# Substitutions in a minibinder against a pyridoxamine 5'-phosphate oxidase family protein

The target is a pyridoxamine 5'-phosphate oxidase family protein from an uncultured Campylobacter species.

Target sequence: MFSKEFLEILNYECAVGIATCAQGEAHISNTWNRYLVIKGDRILIPVAGMKKTQSNVEANPNVELSVATKELVGRFGAGRGFVVKGTARFID

Starting minibinder: GGYIVGFYRIEKSKDGKKYKITPLPILVIDYLFDPEFMIEQYYDSLTPKEMKRLIRELKKNPNLTADELYELIEKIIEEDEKENN

Here is the predicted structure of the unmutated complex.
């Protein structure tokens, strides 16, 4: 189950970073929180392009998602961010 | 241009008379709760005292969910703030 902190950040407008890695090389793709569909412990994201992300996921399913907003007050001033780990796959 | 609705891209045609609807690939991510990874994100937000306490509490209760870990972190921060005020 995703934490309340992660889910709360997604209630505000934020860019979402998708980190993948294959053969020791990291790659980041960006999307927007509004495109994330969350169902329990699963996130579904419609993607356009993202060919390197897809290639990396097919070789190494481990991914990280980064979310951050300036619209929430964090413990050390404006803005809150959070990163979650997951395993990923592409479907058609 | 164009825009995304659900799992489809919607665009006006070149002549502007119709909409073109294209299905998009779906990236599916299953959450992998890793408590050490979650805690690392608080290194800059917690004092060393708070971090040591958090680690001790986790050793006592190694089966916390992500929400329970979040609540524990909040509790530790709140109690430490009260001690400093």
């Amino acid at each position: 189950m995703f934490s309340k902190e992660f889910l709360e950040i997604l209630n505000y407008e934020c860019a979402v970073g998708i980190a993948t890695c294959a053969q020791g090389e990291a790659h980041i793709s960006n999307t927007w929180n509004r495109y994330l569909v969350i169902k329990g412990d699963r996130i579904l994201i419609p993607v356009a392009g993202m060919k390197k992300t897809q290639s990396n996921v097919e070789a190494n399913p481990n991914v990280e998602l980064s979310v951050a907003t300036k619209e929430l007050v964090g413990r050390f001033g404006a803005g809150r961010g959070f990163v979650v780990k997951g395993t990923a796959r592409f479907i058609d | 241009g164009g825009y995304i609705v659900g799992f489809y891209r919607i665009e006006k045609s070149k002549d502007g008379k119709k909409y073109k609807i294209t299905p998009l690939p779906i990236l599916v991510i299953d959450y992998l709760f890793d408590p050490e990874f979650m805690i690392e994100q608080y290194y800059d937000s917690l004092t060393p005292k708070e971090m040591k306490r958090l680690i001790r509490e986790l050793k006592k209760n190694p089966n916390l969910t992500a929400d329970e870990l979040y609540e524990l972190i909040e509790k530790i921060i709140e109690e430490d703030e009260k001690e400093n005020n």

All structures and binding changes here are computational predictions, not laboratory observations.

## Ile26Val/Tyr31Arg

Ile26Val/Tyr31Arg is predicted to bind worse than the starting design, which remains the template. Both positions lie on the binder's fourth strand. Valine keeps the backbone hydrogen bond to the target's Ile91 but no longer packs against it. Arginine gains a salt bridge to the target's Asp41 and loses Val84, so the new charge pair apparently cannot offset the lost hydrophobic contact.

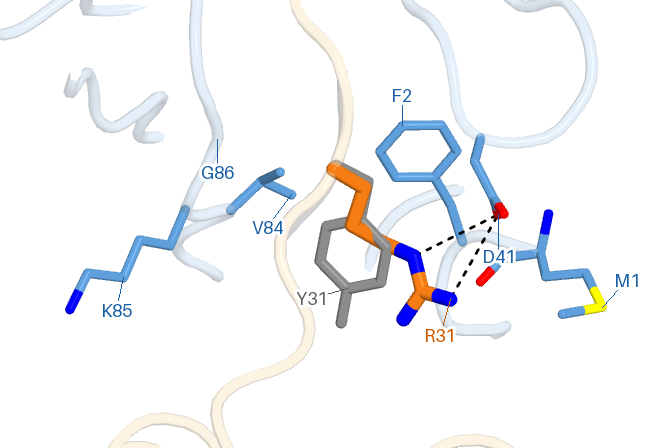
Tyr31Arg near the target's Met1, Phe2, Asp41 and Val84, with the old side chain gray, the new one orange and target residues blue. Only one of the repeated predictions is pictured each time, with dashes for its possible hydrogen bonds; the text counts only contacts that most of the models share.

## Leu27Lys/Tyr31Phe

Leu27Lys/Tyr31Phe scores far below the template, and the binder cannot be placed reliably. Leu27, on the same strand, normally sits against the target's Ile18, Ile45 and Phe90. Putting a charge there is probably costlier than removing Tyr31's hydroxyl, though the pair does not separate them.

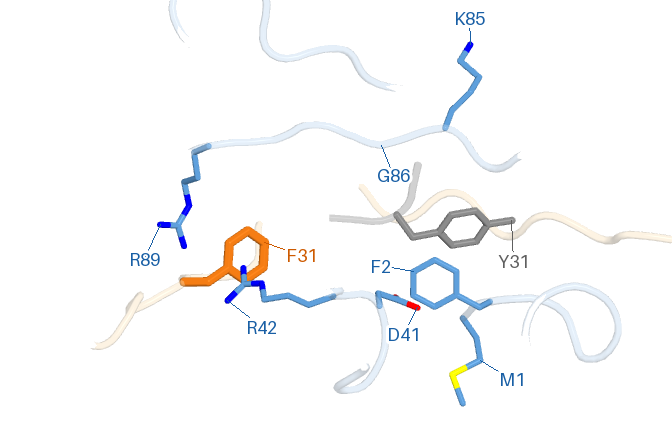
Tyr31Phe, laid onto the template's pose, near the target's Met1, Phe2 and Asp41.

## Leu24Ala/Phe37Trp

With Leu24Ala/Phe37Trp, predicted binding is weaker. Leu24, in a binder loop, rests on the target's Pro46, which alanine only grazes. In the first helix, tryptophan keeps Phe37's contacts with the target's Val83 and Lys85 but loses Glu64 and Val84. The bigger ring seems to fit less well.

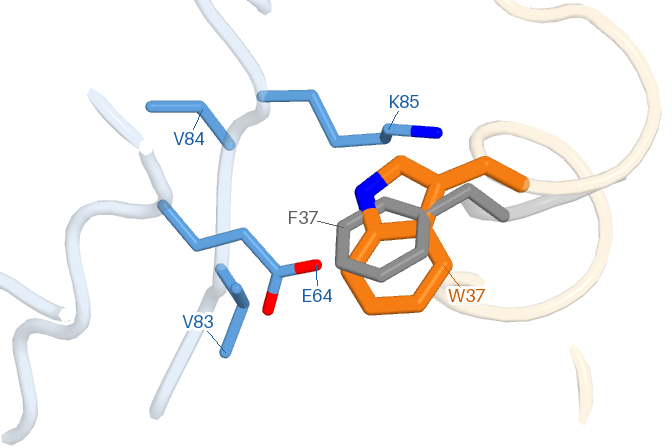
Phe37Trp beside the target's Glu64, Val83, Val84 and Lys85.

## Phe37Asn/Tyr42Phe

The modelled interaction gets much weaker with Phe37Asn/Tyr42Phe. Small, polar asparagine reaches only the target's Lys85, giving up the valines. Further along the helix, phenylalanine lacks the hydroxyl that Tyr42 offers the target's Glu5, and also loses contact with its Phe82. Both losses plausibly loosen this helix's grip.

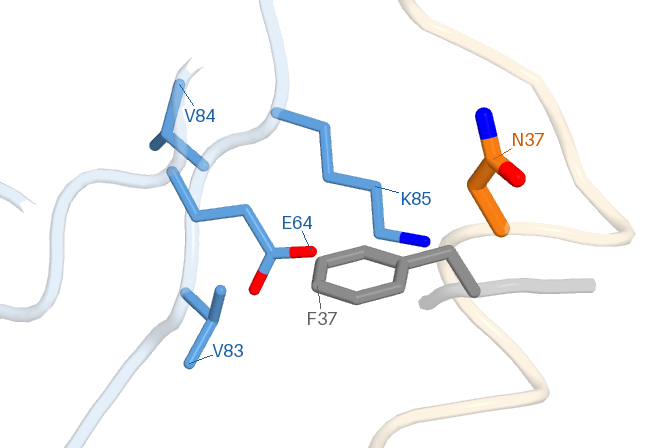
Phe37Asn with the target's Glu64, Val83, Val84 and Lys85.

## Phe7Met/Leu27His

Phe7Met/Leu27His is expected to be a far weaker binder, with no dependable docked structure. Methionine replaces a loop ring that covers the target's Val37, Leu44 and Pro46, while histidine brings polar nitrogens into Leu27's hydrophobic site. Either could be responsible.

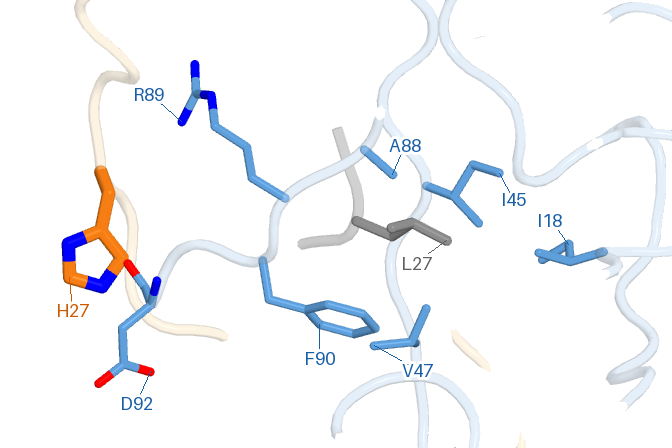
Leu27His, overlaid on the template's pose, near the target's Ile18, Ile45 and Phe90.

## Tyr31Phe/Leu32Lys

Tyr31Phe/Leu32Lys scores above the template and replaces it. Phe31 loses the target's Val84 but holds Met1, Phe2 and Asp41. In the adjoining loop, Lys32 keeps leucine's contacts with the target's Lys85, adds Gly86 and hydrogen-bonds to Asn62. Lysine's long chain can pack while its tip finds a polar partner, which may explain the gain. Phe31's presence here also points to Lys27 as the earlier problem.

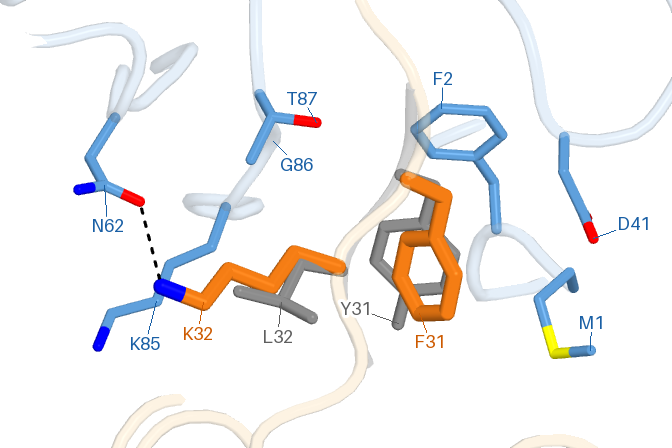
Tyr31Phe and Leu32Lys among the target's Met1, Phe2, Asp41, Asn62, Lys85 and Gly86.

## Val28Glu/Glu50Gln

Val28Glu/Glu50Gln is predicted to bind much worse than the new template. On the strand, glutamate keeps valine's contacts and adds salt bridges to the target's Arg42 and Arg89. However, Gln50 in the second helix drops a salt bridge to the target's Arg75, and binder Lys32 loses its hydrogen bond. Glutamate also suits a strand less well than valine, which may contribute.

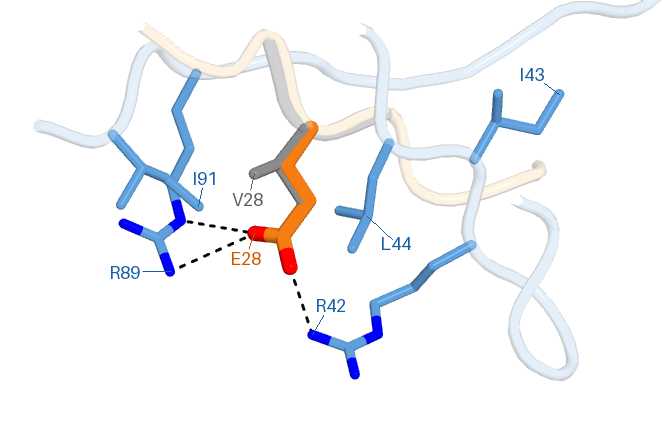
Val28Glu with the target's Arg42, Leu44, Arg89 and Ile91.

## Ile29Thr/Tyr42Arg

Predicted binding is far weaker for Ile29Thr/Tyr42Arg, and its placement is uncertain. Ile29 points from the strand toward the target's Val63 and Leu65, hydrophobic neighbours that probably suit the smaller, polar threonine poorly. Arginine removes the ring that Tyr42 lays against the target's Phe82.

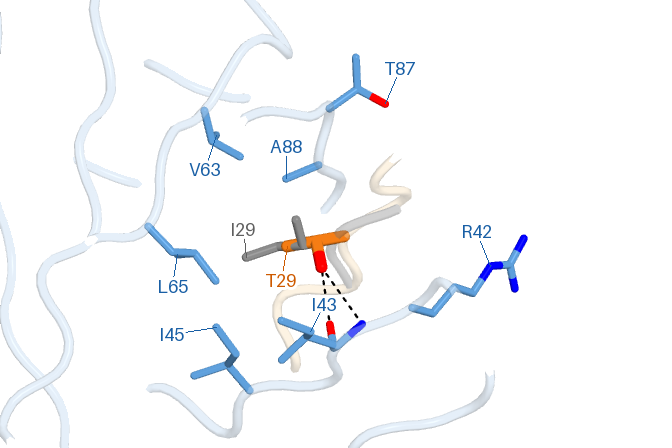
Ile29Thr near the target's Ile43, Val63 and Leu65.

## Lys32Gly/Ser45Thr

Lys32Gly/Ser45Thr falls far below the template in score. Glycine loses all of Lys32's steady contacts, even the backbone hydrogen bond to the target's Lys85, perhaps because the loop becomes more flexible. Thr45, in a later loop, keeps serine's backbone hydrogen bond to the target's Arg75, making glycine the likelier cause.

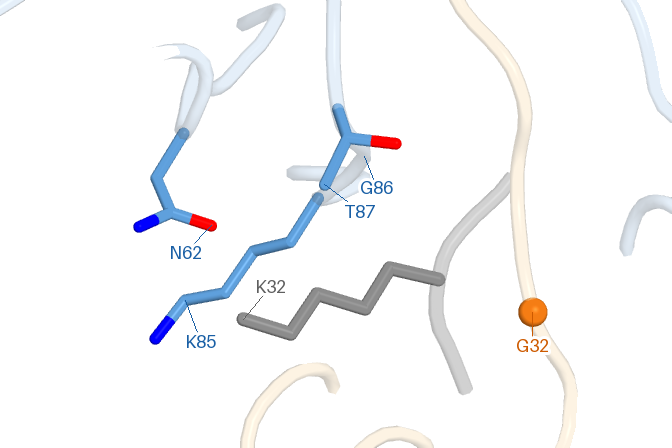
Lys32Gly beside the target's Asn62, Lys85 and Gly86.

## Ile4Val/Ile77Phe

Ile4Val/Ile77Phe is expected to be a weaker binder. On the first strand, the shorter valine still meets the target's Tyr35 but not Pro46. In the third helix, Phe77 lies against the target's Arg75 as isoleucine does, but nearby binder Glu81 loses its salt bridge to that arginine. Either loss could matter.

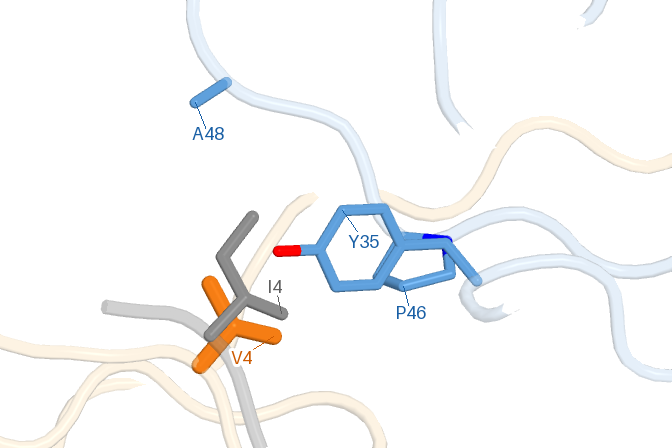
Ile4Val with the target's Tyr35, Pro46 and Ala48.

## Leu27Val/Gln41Met

For Leu27Val/Gln41Met, the modelled interaction gets far weaker and no trustworthy complex emerges. Valine is hydrophobic but may be too short to fill Leu27's site. In the first helix, methionine cannot reproduce Gln41's side-chain hydrogen bond to the backbone of the target's Val83.

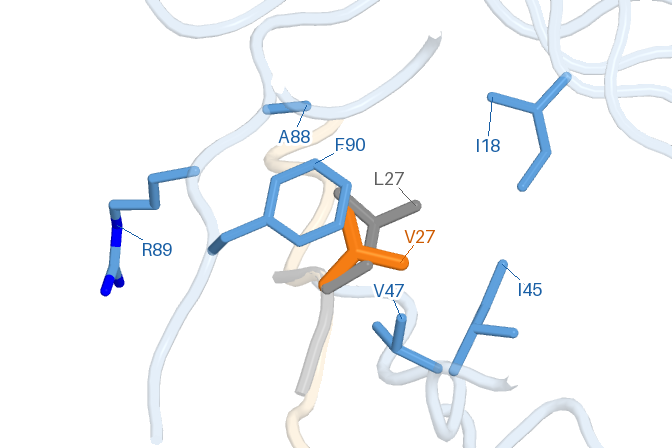
Leu27Val near the target's Ile18, Ile45 and Phe90.

## Pro25Asn/Leu27Gln

Pro25Asn/Leu27Gln scores far lower than the template, with the binding position unresolved. Pro25 hydrogen-bonds through its backbone to the target's Val47, and its rigidity may steady the entry to the strand. Glutamine puts a polar amide where leucine meets hydrophobic side chains.

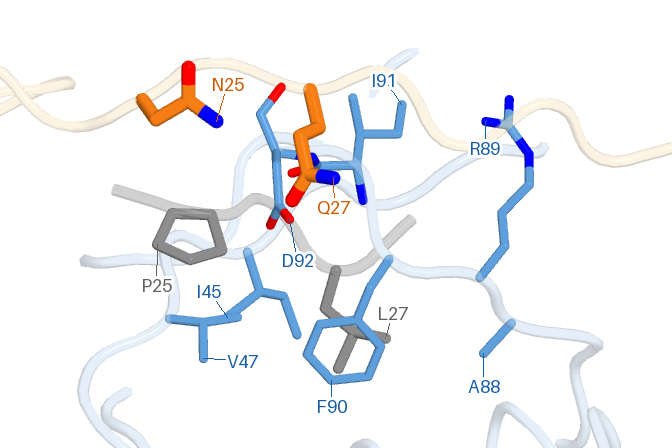
Pro25Asn and Leu27Gln, laid onto the template's pose, near the target's Ile45, Val47 and Phe90.

## Leu24Trp/Asp34Asn

Leu24Trp/Asp34Asn is predicted to bind far worse, and the model cannot settle on a bound arrangement. In this template Leu24 only brushes the target's Pro46 and Val47, so the contacts say little about tryptophan's effect. Asparagine removes the charge that Asp34, in a binder loop, pairs with the target's Lys85.

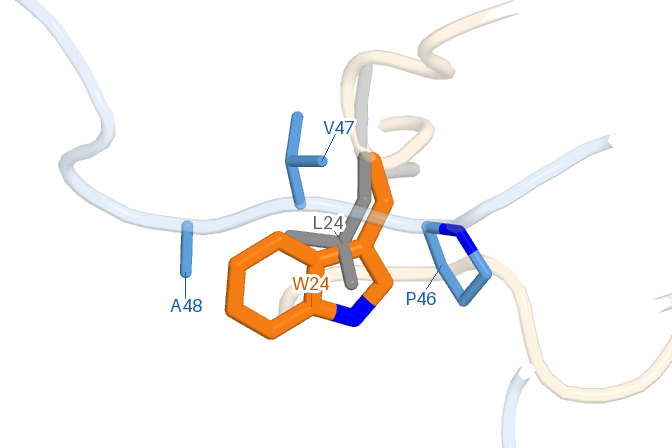
Leu24Trp beside the target's Pro46, Val47 and Ala48.

## Leu69Phe/Lys82Glu

Leu69Phe/Lys82Glu is predicted to bind better and becomes the template. Both positions are in the binder's third helix, and neither touches the target steadily before or after. Elsewhere, binder Gln41 and Ser45 gain hydrogen bonds to the target's Arg80, although binder Lys32 now lies near the like-charged target Lys85. The effect may be indirect, as the substituted residues' contacts do not explain it.

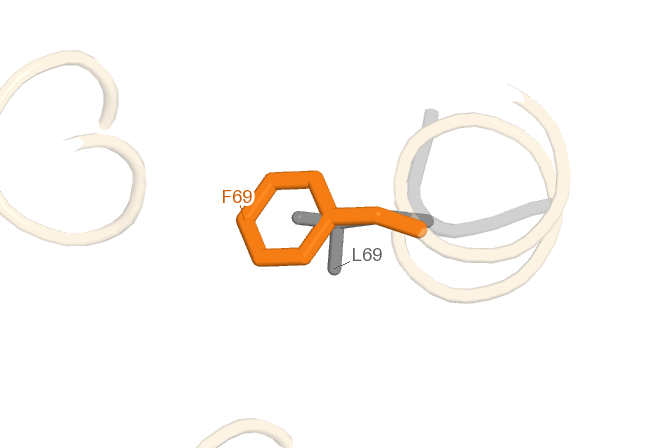
Leu69Phe, with no target residue close enough to draw.

## Leu27Arg/Glu50Leu

Leu27Arg/Glu50Leu scores far below this template and yields no credible docking. Arginine brings bulk and charge to the target's Ile18, Ile45 and Phe90, while Leu50 cannot form glutamate's salt bridge with the target's Arg75. Both probably hurt.

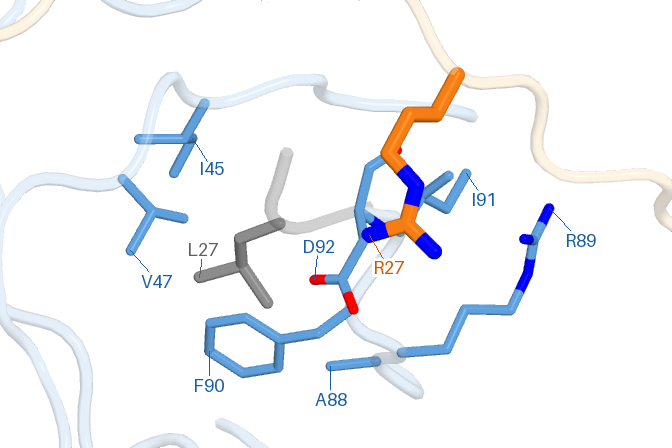
Leu27Arg, overlaid on the template's pose, near the target's Ile45, Val47 and Phe90.

## Phe7His/Phe31Tyr

Predicted binding is weaker with Phe7His/Phe31Tyr. Histidine leaves the target's Val37, Leu44 and Ile45 and only skims Pro46, suggesting that this patch prefers a nonpolar ring. Tyr31 keeps phenylalanine's contacts and regains the target's Val84, so position 7 is the more likely cause.

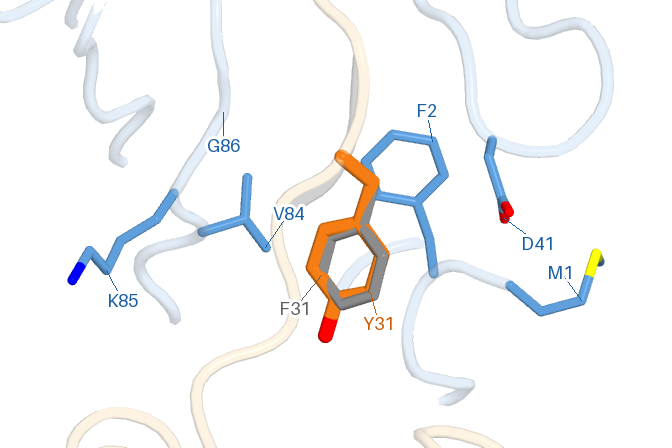
Phe31Tyr with the target's Met1, Phe2, Asp41 and Val84.

## Asp34Lys/Leu46Ala

Asp34Lys/Leu46Ala is expected to be a much weaker binder, so the template stays. Reversing the charge at position 34 breaks the salt bridge to the target's Lys85, and a new one from binder Glu40 apparently does not compensate. Loop position 46 has only marginal contact with the target's Arg75 and Phe76 as either residue.

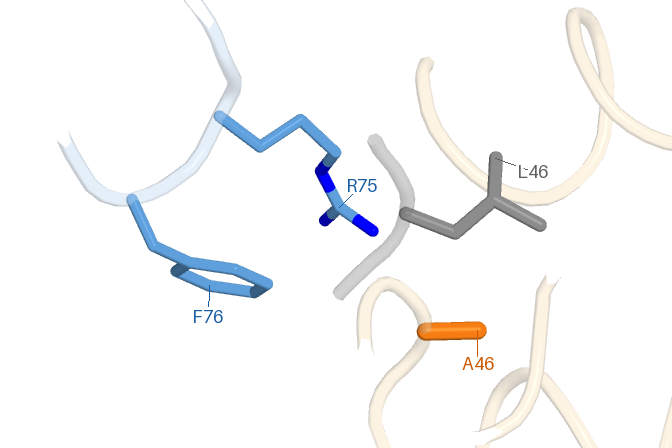
Leu46Ala near the target's Arg75 and Phe76.

## The final design

The best design carries Tyr31Phe/Leu32Lys and Leu69Phe/Lys82Glu. It scores far above the starting design, and its predicted interface is confident.

Final sequence: GGYIVGFYRIEKSKDGKKYKITPLPILVIDFKFDPEFMIEQYYDSLTPKEMKRLIRELKKNPNLTADEFYELIEKIIEEDEEENN

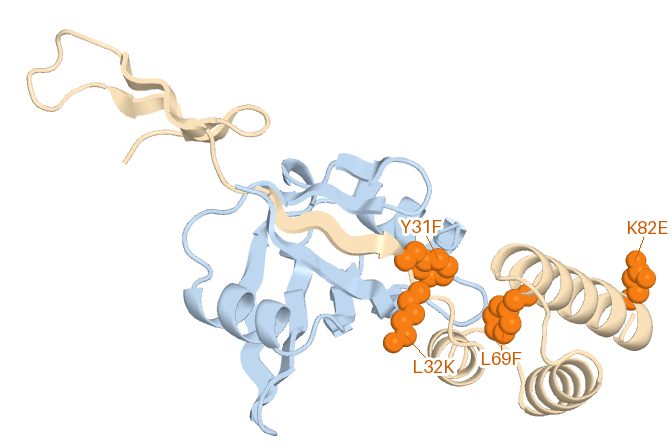
The final complex, with the target pale blue, the binder pale orange and the side chains that differ from the start as orange spheres.

## What this target wants from a binder

The predictions favor a binder strand, with its flanking residues from Pro25 to Lys32, that hydrogen-bonds to the target's backbone along Asp41 to Val47 and Lys85 to Ile91. They favor leucine at binder position 27, facing the target's Ile18, Ile45 and Phe90: every mutant with a charged, polar or shorter residue there scores far lower. Hydrophobic Ile26, Val28 and Ile29 and an aromatic ring at 31 complete the strand's packing.

Around it, the models prefer binder Ile4 and Phe7 over the target's Pro46 patch, Phe37 against its Val83 and Val84, and Gln41 and Tyr42 combining packing with hydrogen bonds near its Phe82. They also favor binder Lys32 reaching the target's Asn62, and acidic residues at 34 and 50 facing its Lys85 and Arg75.

The predictions argue against shortening these hydrophobic side chains or making them polar, placing glycine at 32, or removing those acidic charges. Added salt bridges do not guarantee a better score. Because every mutant pairs two substitutions, each single-position preference remains an inference.